Target: flagellar basal body rod protein FlgB, from Planctomycetota.

Target sequence: MMLFHGVVNSGTVPVLEKVLAYTEARHRMLTENIANIDTPGYKARQLNVPAFQNALKEALSKRQGDRSPLHVRGTSEFQEGASGRLEVAPTEEPAENILFHDRTNMRIEKQMAMLAENTLMHQIAADRLKGRFDSLMTAIRGRVS

Starting binder sequence: MTLKEKYEEFEKRVPDKVLVKPLKKMREFLEKRVKEGKITEDTGQTLLKFMIFFFDIIIEKEK

Computed backbone of the complex, before any changes:
């Protein structure tokens, strides 16, 4: 258990933690899809990003203040584990989706674009969270911020 | 609304310049891929919307 419960649940910290967990799982999924783009019989995985975004928005609207825990309602793709950390399980992409929309080399390009986007979101969330903890550590030590 | 227009609307609302530069670079990347025919306009729009949504949440909660 971290000593800084107020900081862990303060402001955007829990939001950043959920985004980090989600983008980590999404990163693993996207890299596996790309590595297997030409593997016969491989079924690409997917994550419903709008569903996560809606769950996050709902959790924020139900949050009872900037210092309370953020509770995200689970779906088939993600749920909060015992520690409150988001656990994410990508699902198989529907075969119909593969046949109608991304059957060419555009599928690899779409995966690459999603990976770039996901990498940027992960990096920003990580940098922001680190900044939050660094600011706290500076204040605790009594040093100039 | 184009990718550029969506980015410019976001930029007007952003007090935190740390988010502006990476979002601009991502918009330019997505625009280039769309222009080259490597991803669809719809894909580029969707990915940019995902990023703007998260940035809006981060900015709003950091006030």
């Amino acid at each position: 258990m971290m000593l800084f419960h107020g900081v862990v649940n303060s402001g955007t910290v829990p939001v950043l933690e959920k985004v980090l967990a989600y983008t980590e799982a999404r990163h693993r999924m996207l890299t596996e899809n790309i590595a297997n783009i030409d593997t016969p019989g491989y079924k690409a995985r997917q994550l419903n990003v709008p569903a996560f975004q809606n769950a996050l928005k709902e959790a924020l609207s139900k949050r009872q203040g900037d210092r309370s825990p953020l509770h995200v309602r689970g779906t088939s793709e993600f749920q909060e584990g015992a520690s409150g950390r988001l656990e994410v399980a990508p699902t198989e992409e529907p075969a119909e989706n593969i046949l109608f929309h991304d059957r060419t080399n555009m599928r690899i390009e779409k995966q690459m674009a999603m990976l770039a986007e996901n990498t940027l979101m992960h990096q920003i969330a990580a940098d922001r969270l680190k900044g939050r903890f660094d600011s706290l550590m500076t204040a605790i030590r009594g040093r100039v911020s | 609304m184009t990718l550029k227009e969506k980015y410019e609307e976001f930029e007007k609302r952003v007090p935190d310049k740390v988010l502006v530069k990476p979002l601009k670079k991502m918009r330019e990347f997505l625009e280039k891929r769309v222009k080259e025919g490597k991803i669809t306009e719809d894909t580029g729009q969707t990915l940019l919307k995902f990023m703007i949504f998260f940035f809006d949440i981060i900015i709003e909660k950091e006030k």

All structures and binding effects described here are computed predictions, and none is an experimental measurement.

## Mutant 1: I39M

I39M is predicted to render the binder far less potent than the parent sequence, meaning the best design so far. In the binder loop between helices 2 and 3, Ile39 rests against target Glu109 and Ala113. Methionine loses Glu109 and only grazes Ala113, which suggests that a compact, branched side chain fits better than a long, flexible one. Ile39 stays.

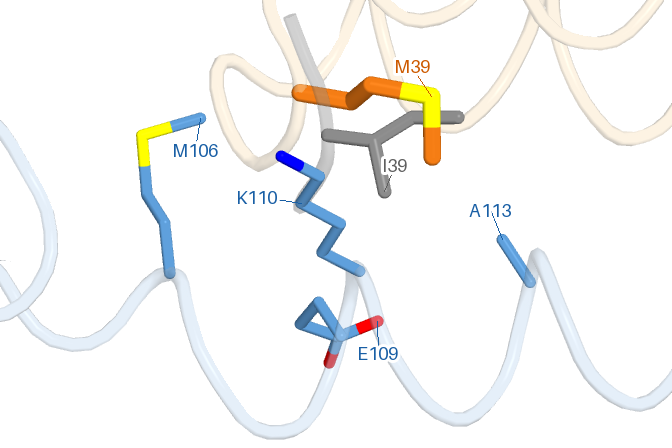
I39M, with the old side chain in gray, the new one in orange, and target Met106, Glu109, Lys110 and Ala113 in blue. Only one of the repeated predictions is pictured each time, with dashes for its possible hydrogen bonds; a bond that most other predictions lack is treated as absent in the text.

## Mutant 2: E62Q

E62Q is modelled as highly unfavorable for binding. Glu62, near the end of binder helix 3, lies against target Arg128 and forms a salt bridge with it. With glutamine, the binder cannot be placed reliably on the target. The two side chains are similar in size, so the missing negative charge is the likely cause. Glu62 is kept.

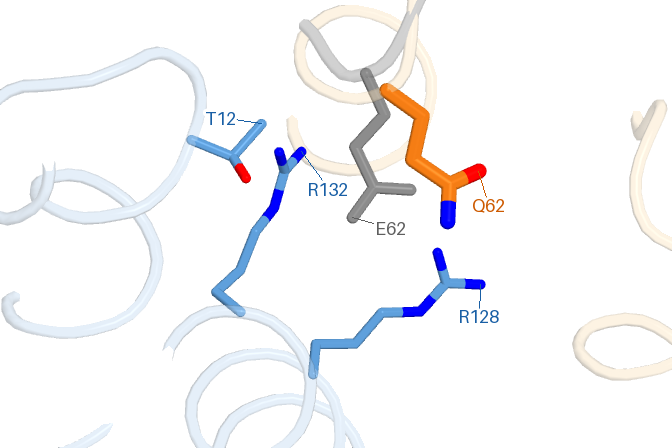
E62Q, overlaid on the parent pose, with target Thr12, Arg128 and Arg132.

## Mutant 3: F50L

The F50L mutant is expected to bind much less strongly. Phe50, on binder helix 3, touches target Val49, Pro50 and Glu117 and has a backbone hydrogen bond to Gln53. Leucine yields no dependable binding geometry, so its contacts are unknown. Hydrophobic character alone is apparently not enough here, and the substitution is dropped.

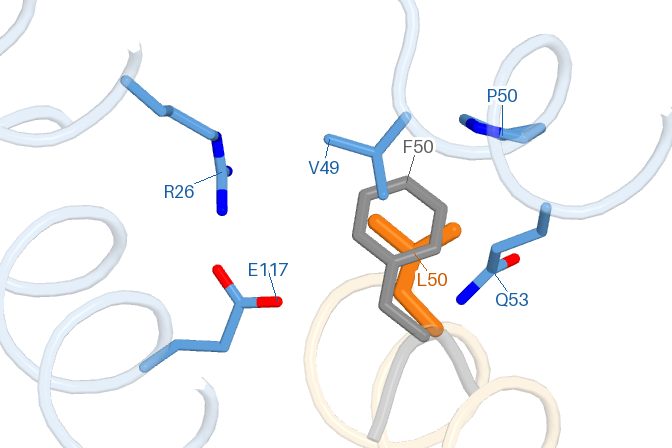
F50L with target Arg26, Val49, Pro50, Gln53 and Glu117.

## Mutant 4: F54N

For F54N, the model expects binding to fall sharply. Phe54, on binder helix 3, sits against a hydrophobic patch formed by target Val19, Phe52 and Met121. With asparagine, the arrangement of the complex becomes uncertain. A small polar amide probably cannot cover this patch and is costly to bury. Phe54 stays.

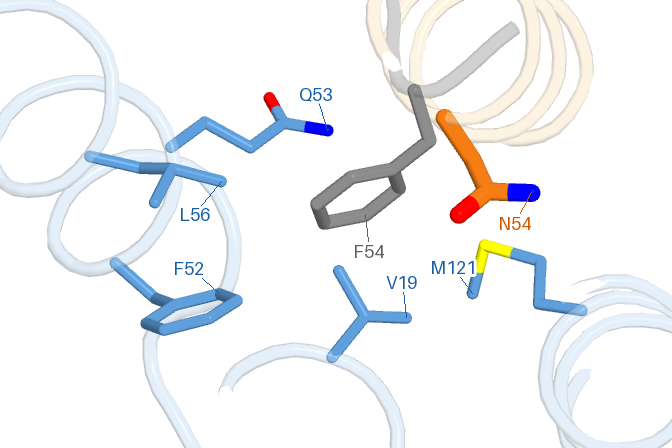
F54N, overlaid on the parent pose, with target Val19, Phe52, Gln53, Leu56 and Met121.

## Mutant 5: R33K

The predicted binding outlook for R33K is neutral. Arg33, on binder helix 2, forms a salt bridge with target Glu109, and lysine makes the same pairing. Either positively charged group seems to serve. The parent sequence keeps Arg33.

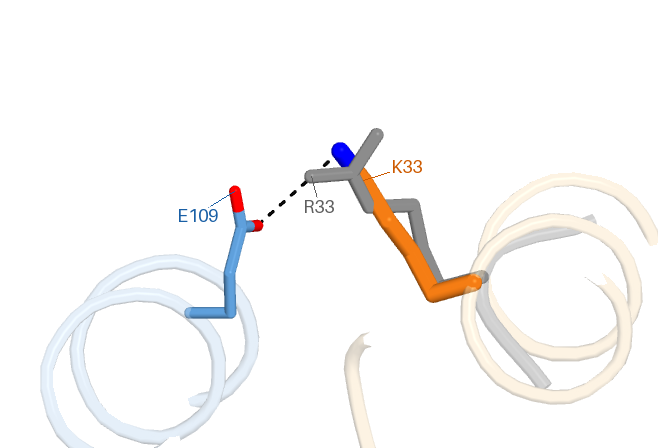
R33K with target Glu109.

## Mutant 6: F50I

With F50I, predicted binding weakens. Isoleucine keeps the contacts with target Val49 and Glu117 and the backbone hydrogen bond to Gln53, but loses Pro50. Farther along helix 3, binder Ile57 loses target Leu60, and binder Ile58 loses target Arg128. Together with F50L, this suggests that branched aliphatic side chains suit the site poorly. The substitution is not kept.

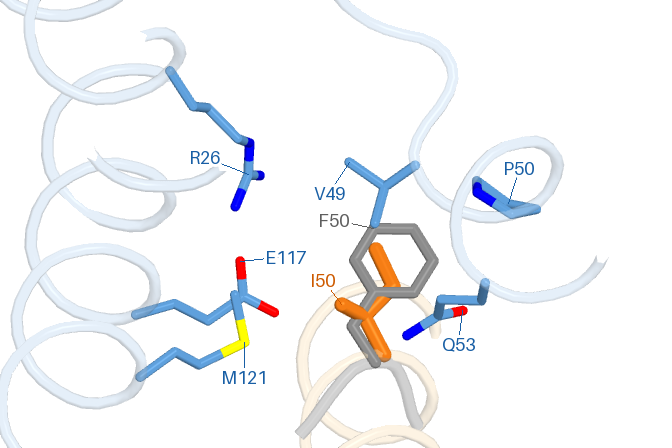
F50I with target Arg26, Val49, Pro50, Gln53, Glu117 and Met121.

## Mutant 7: E62A

E62A renders the binder far less potent in the model. Alanine removes both the charge and the reach that let binder Glu62 pair with target Arg128, and no trustworthy pose emerges. Since glutamine also fares badly, the salt bridge is probably what matters most at this position. Glu62 remains.

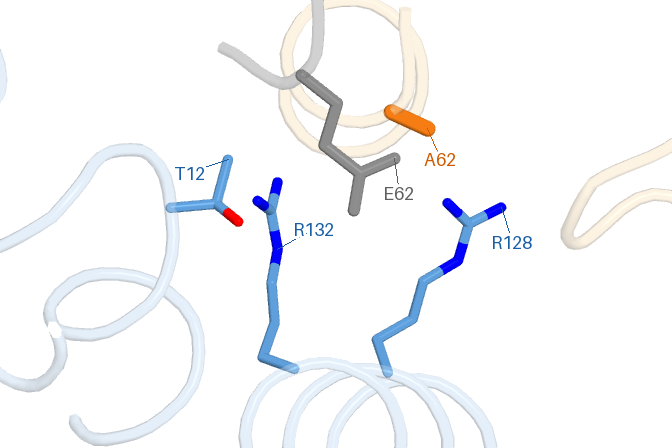
E62A, overlaid on the parent pose, with target Thr12, Arg128 and Arg132.

## Mutant 8: P22L

The computed effect of P22L on binding is unfavorable. Pro22, on binder helix 2, touches target Leu120 and Ile124, and leucine does too. Elsewhere, binder Ile58 loses its contact with target Arg128. These small differences do not clearly explain the result, though proline's rigid ring may help set the local shape of the helix. Pro22 is retained.

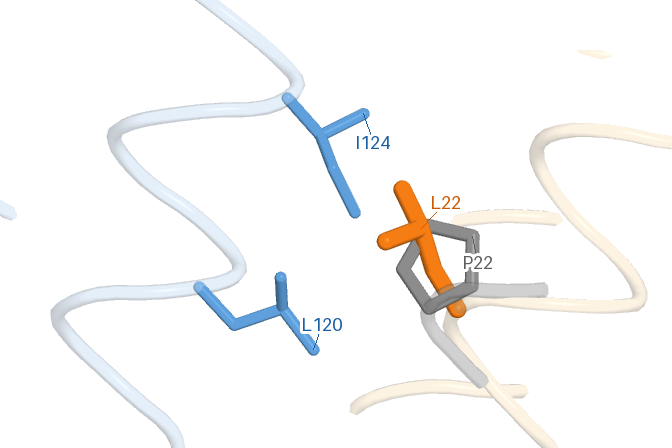
P22L with target Leu120 and Ile124.

## Mutant 9: F54Y

The F54Y mutant is predicted to bind far less strongly. Tyrosine retains the aromatic ring that binder Phe54 sets against target Val19, Phe52 and Met121, yet the model finds no convincing placement for the binder. The added hydroxyl may lack room or a hydrogen-bonding partner. As with asparagine, the patch appears to reject a polar group, and Phe54 stays.

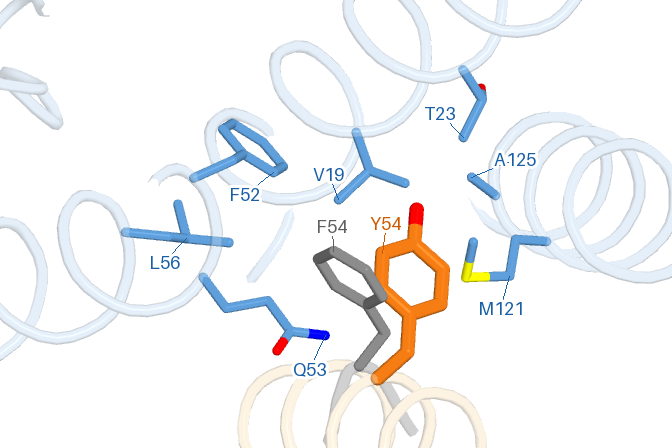
F54Y, overlaid on the parent pose, with target residues including Val19, Thr23, Phe52, Met121 and Ala125.

## Mutant 10: M51V

For M51V, the model expects binding to hold. Met51, on binder helix 3, reaches target Glu117, Leu120 and Met121, whereas the shorter valine misses Leu120. Binder Pro22 also loses target Leu120, and binder Ile58 loses target Arg128. These contacts seem dispensable here, so the Ile58 loss is a doubtful explanation for earlier declines. The parent sequence keeps Met51.

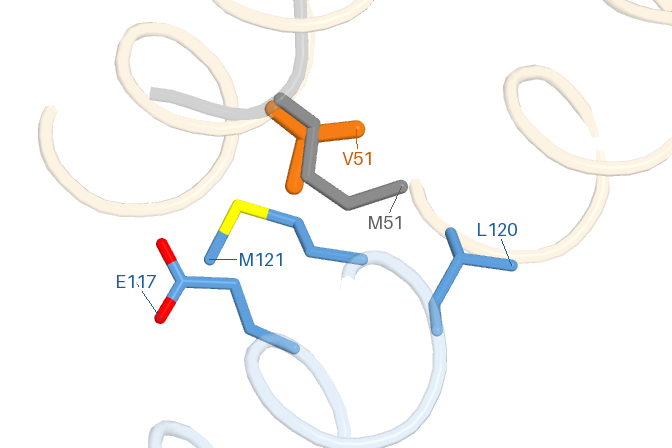
M51V with target Glu117, Leu120 and Met121.

## Mutant 11: F55H

F55H has a neutral binding outlook in the model. Phe55, on binder helix 3, leans on target Ile124, while the more polar histidine makes no lasting contact with the target. Binder Phe29 also loses target Ala113. Phe55 therefore appears to contribute much less than its neighbor Phe54. The substitution is not carried forward.

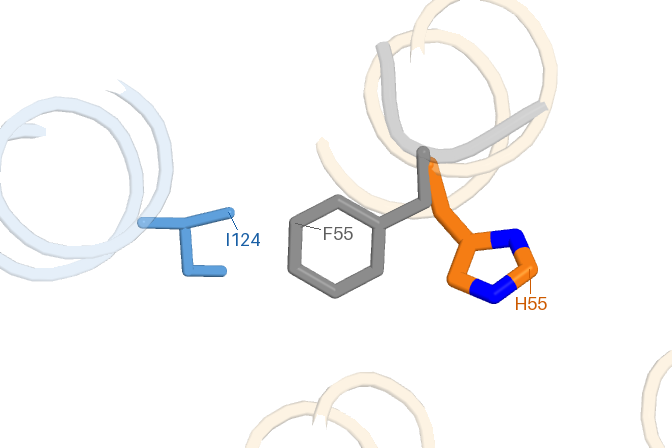
F55H with target Ile124.

## Mutant 12: F50Q

With F50Q, predicted binding improves. Glutamine keeps the contact with target Val49 and the backbone hydrogen bond to Gln53, but gives up the packing against Pro50 and Glu117. Binder Ile58 also loses target Arg128.

Losses alone do not explain a gain. One possibility is that a flexible polar side chain suits a site near target Gln53 and Glu117 better than phenylalanine, leucine or isoleucine does. F50Q joins the parent sequence.

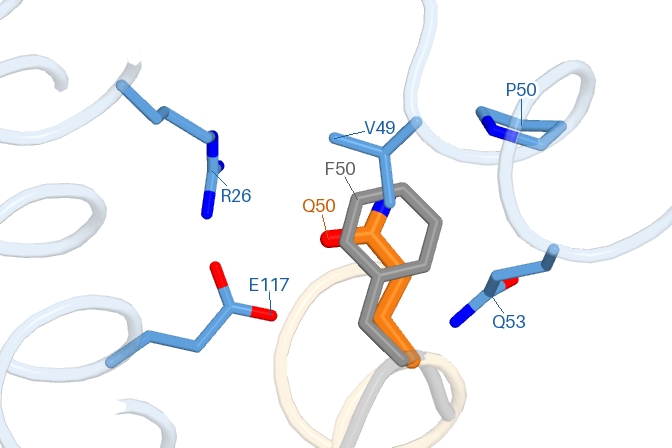
F50Q with target Arg26, Val49, Pro50, Gln53 and Glu117.

## Mutant 13: M26F

M26F is predicted to render the binder more potent than the parent sequence carrying F50Q. On binder helix 2, both methionine and phenylalanine lie against target Ala116, Glu117 and Leu120. The broad, rigid ring may cover this surface more effectively.

Binder Gln50 also gains a hydrogen bond to target Glu117, which may contribute. Meanwhile, binder Asp16 loses its salt bridge with target Arg128, and binder Pro22 loses target Leu120. M26F is carried forward alongside F50Q.

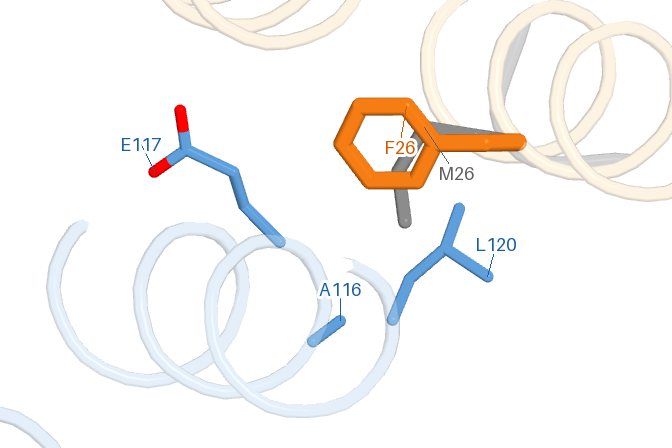
M26F with target Ala116, Glu117 and Leu120.

## Mutant 14: K61A

K61A is computed to be favorable for binding. In the parent sequence, Lys61 near the end of helix 3 touches target Thr12. Alanine instead meets target Val15 and Leu60, nonpolar residues that plausibly suit a methyl group better than a long, charged side chain.

Binder Asp16 regains its salt bridge with target Arg128, and binder Leu19 and Phe53 pick up target Ile124 and Asn54, respectively. Binder Phe26 loses target Ala116, and binder Ile58 loses target Leu16. The benefit may thus come partly from a wider resettling of the interface. K61A joins the parent sequence.

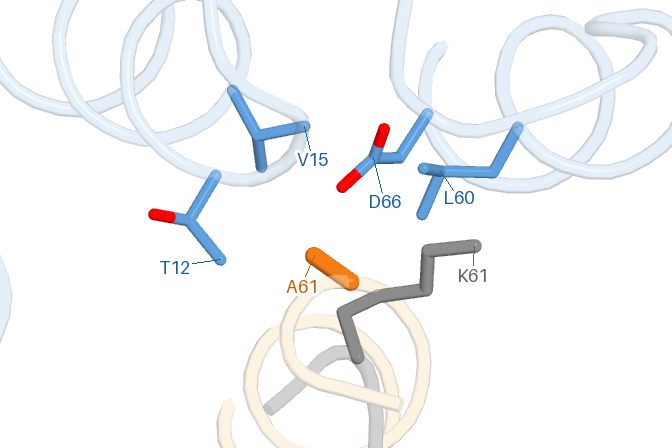
K61A with target Thr12, Val15, Leu60 and Asp66.

## Mutant 15: M51Q

The M51Q mutant is expected to bind about as strongly as the updated parent sequence. Glutamine still touches target Leu120, but trades methionine's packing against Glu117 and Met121 for a hydrogen bond to the Glu117 backbone. Binder Phe26 and Phe55 gain contacts with target Ala116 and Leu120, respectively. The gains and losses may cancel, and Met51 stays.

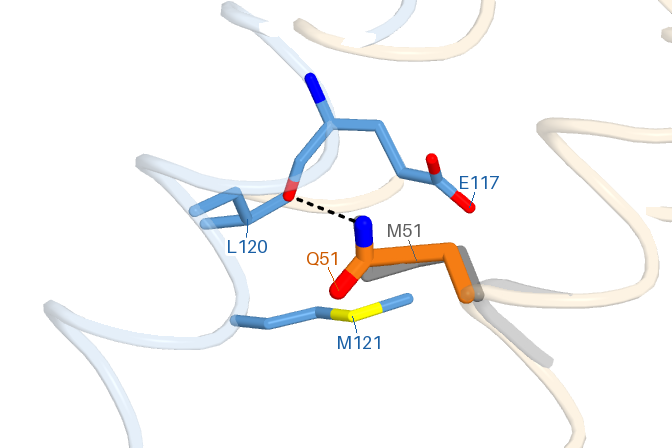
M51Q with target Glu117, Leu120 and Met121.

## Mutant 16: I57V

For I57V, the model expects binding to hold steady. Ile57, on binder helix 3, contacts target Gln53 and Leu56. Valine, one carbon smaller, keeps only Leu56, which suggests that this hydrophobic contact is enough. The parent sequence keeps Ile57.

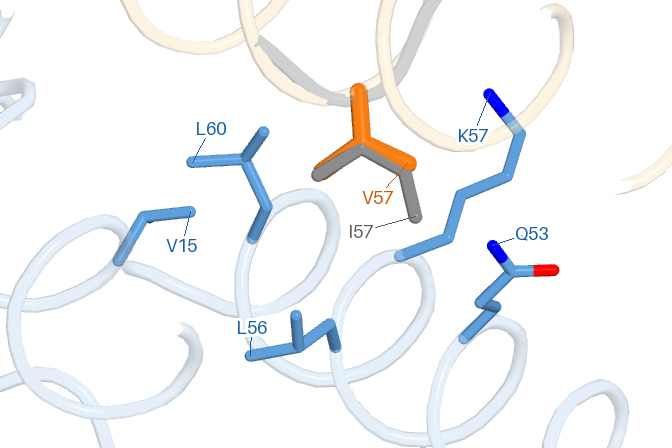
I57V with target Val15, Gln53, Leu56, Lys57 and Leu60.

## Resulting design

The best design in the series carries M26F, F50Q and K61A, and is predicted to bind far better than the starting sequence.

Final binder sequence: MTLKEKYEEFEKRVPDKVLVKPLKKFREFLEKRVKEGKITEDTGQTLLKQMIFFFDIIIEAEK

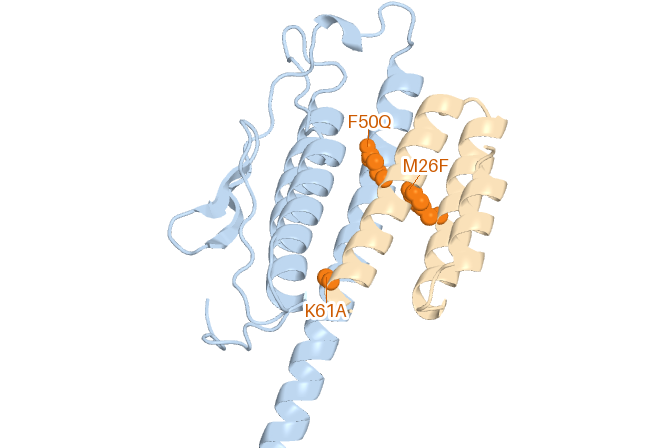
The whole final complex, with the target in pale blue, the binder in pale orange, and the M26F, F50Q and K61A side chains as orange spheres.

## What FlgB wants from a binder

The predictions favor a largely hydrophobic helical face with a few well-placed polar groups. Binder position 54 calls for phenylalanine against the patch around target Val19 and Met121, and position 62 for a negatively charged glutamate opposite target Arg128. The binder also does better with Ile39 beside target Glu109 and Pro22 against target Ile124 than with the replacements tried.

The preferred substitutions put an aromatic ring at binder position 26 over target Glu117 and Leu120, glutamine at 50 within hydrogen-bonding reach of target Glu117, and a small alanine at 61 against target Val15 and Leu60. Other binder positions are more forgiving, with little predicted change for lysine at 33, valine or glutamine at 51, histidine at 55 or valine at 57, each tried separately.

In the binder, the predictions argue against polar groups at 54, loss of the charge at 62, leucine or isoleucine at 50, methionine at 39 and leucine at 22.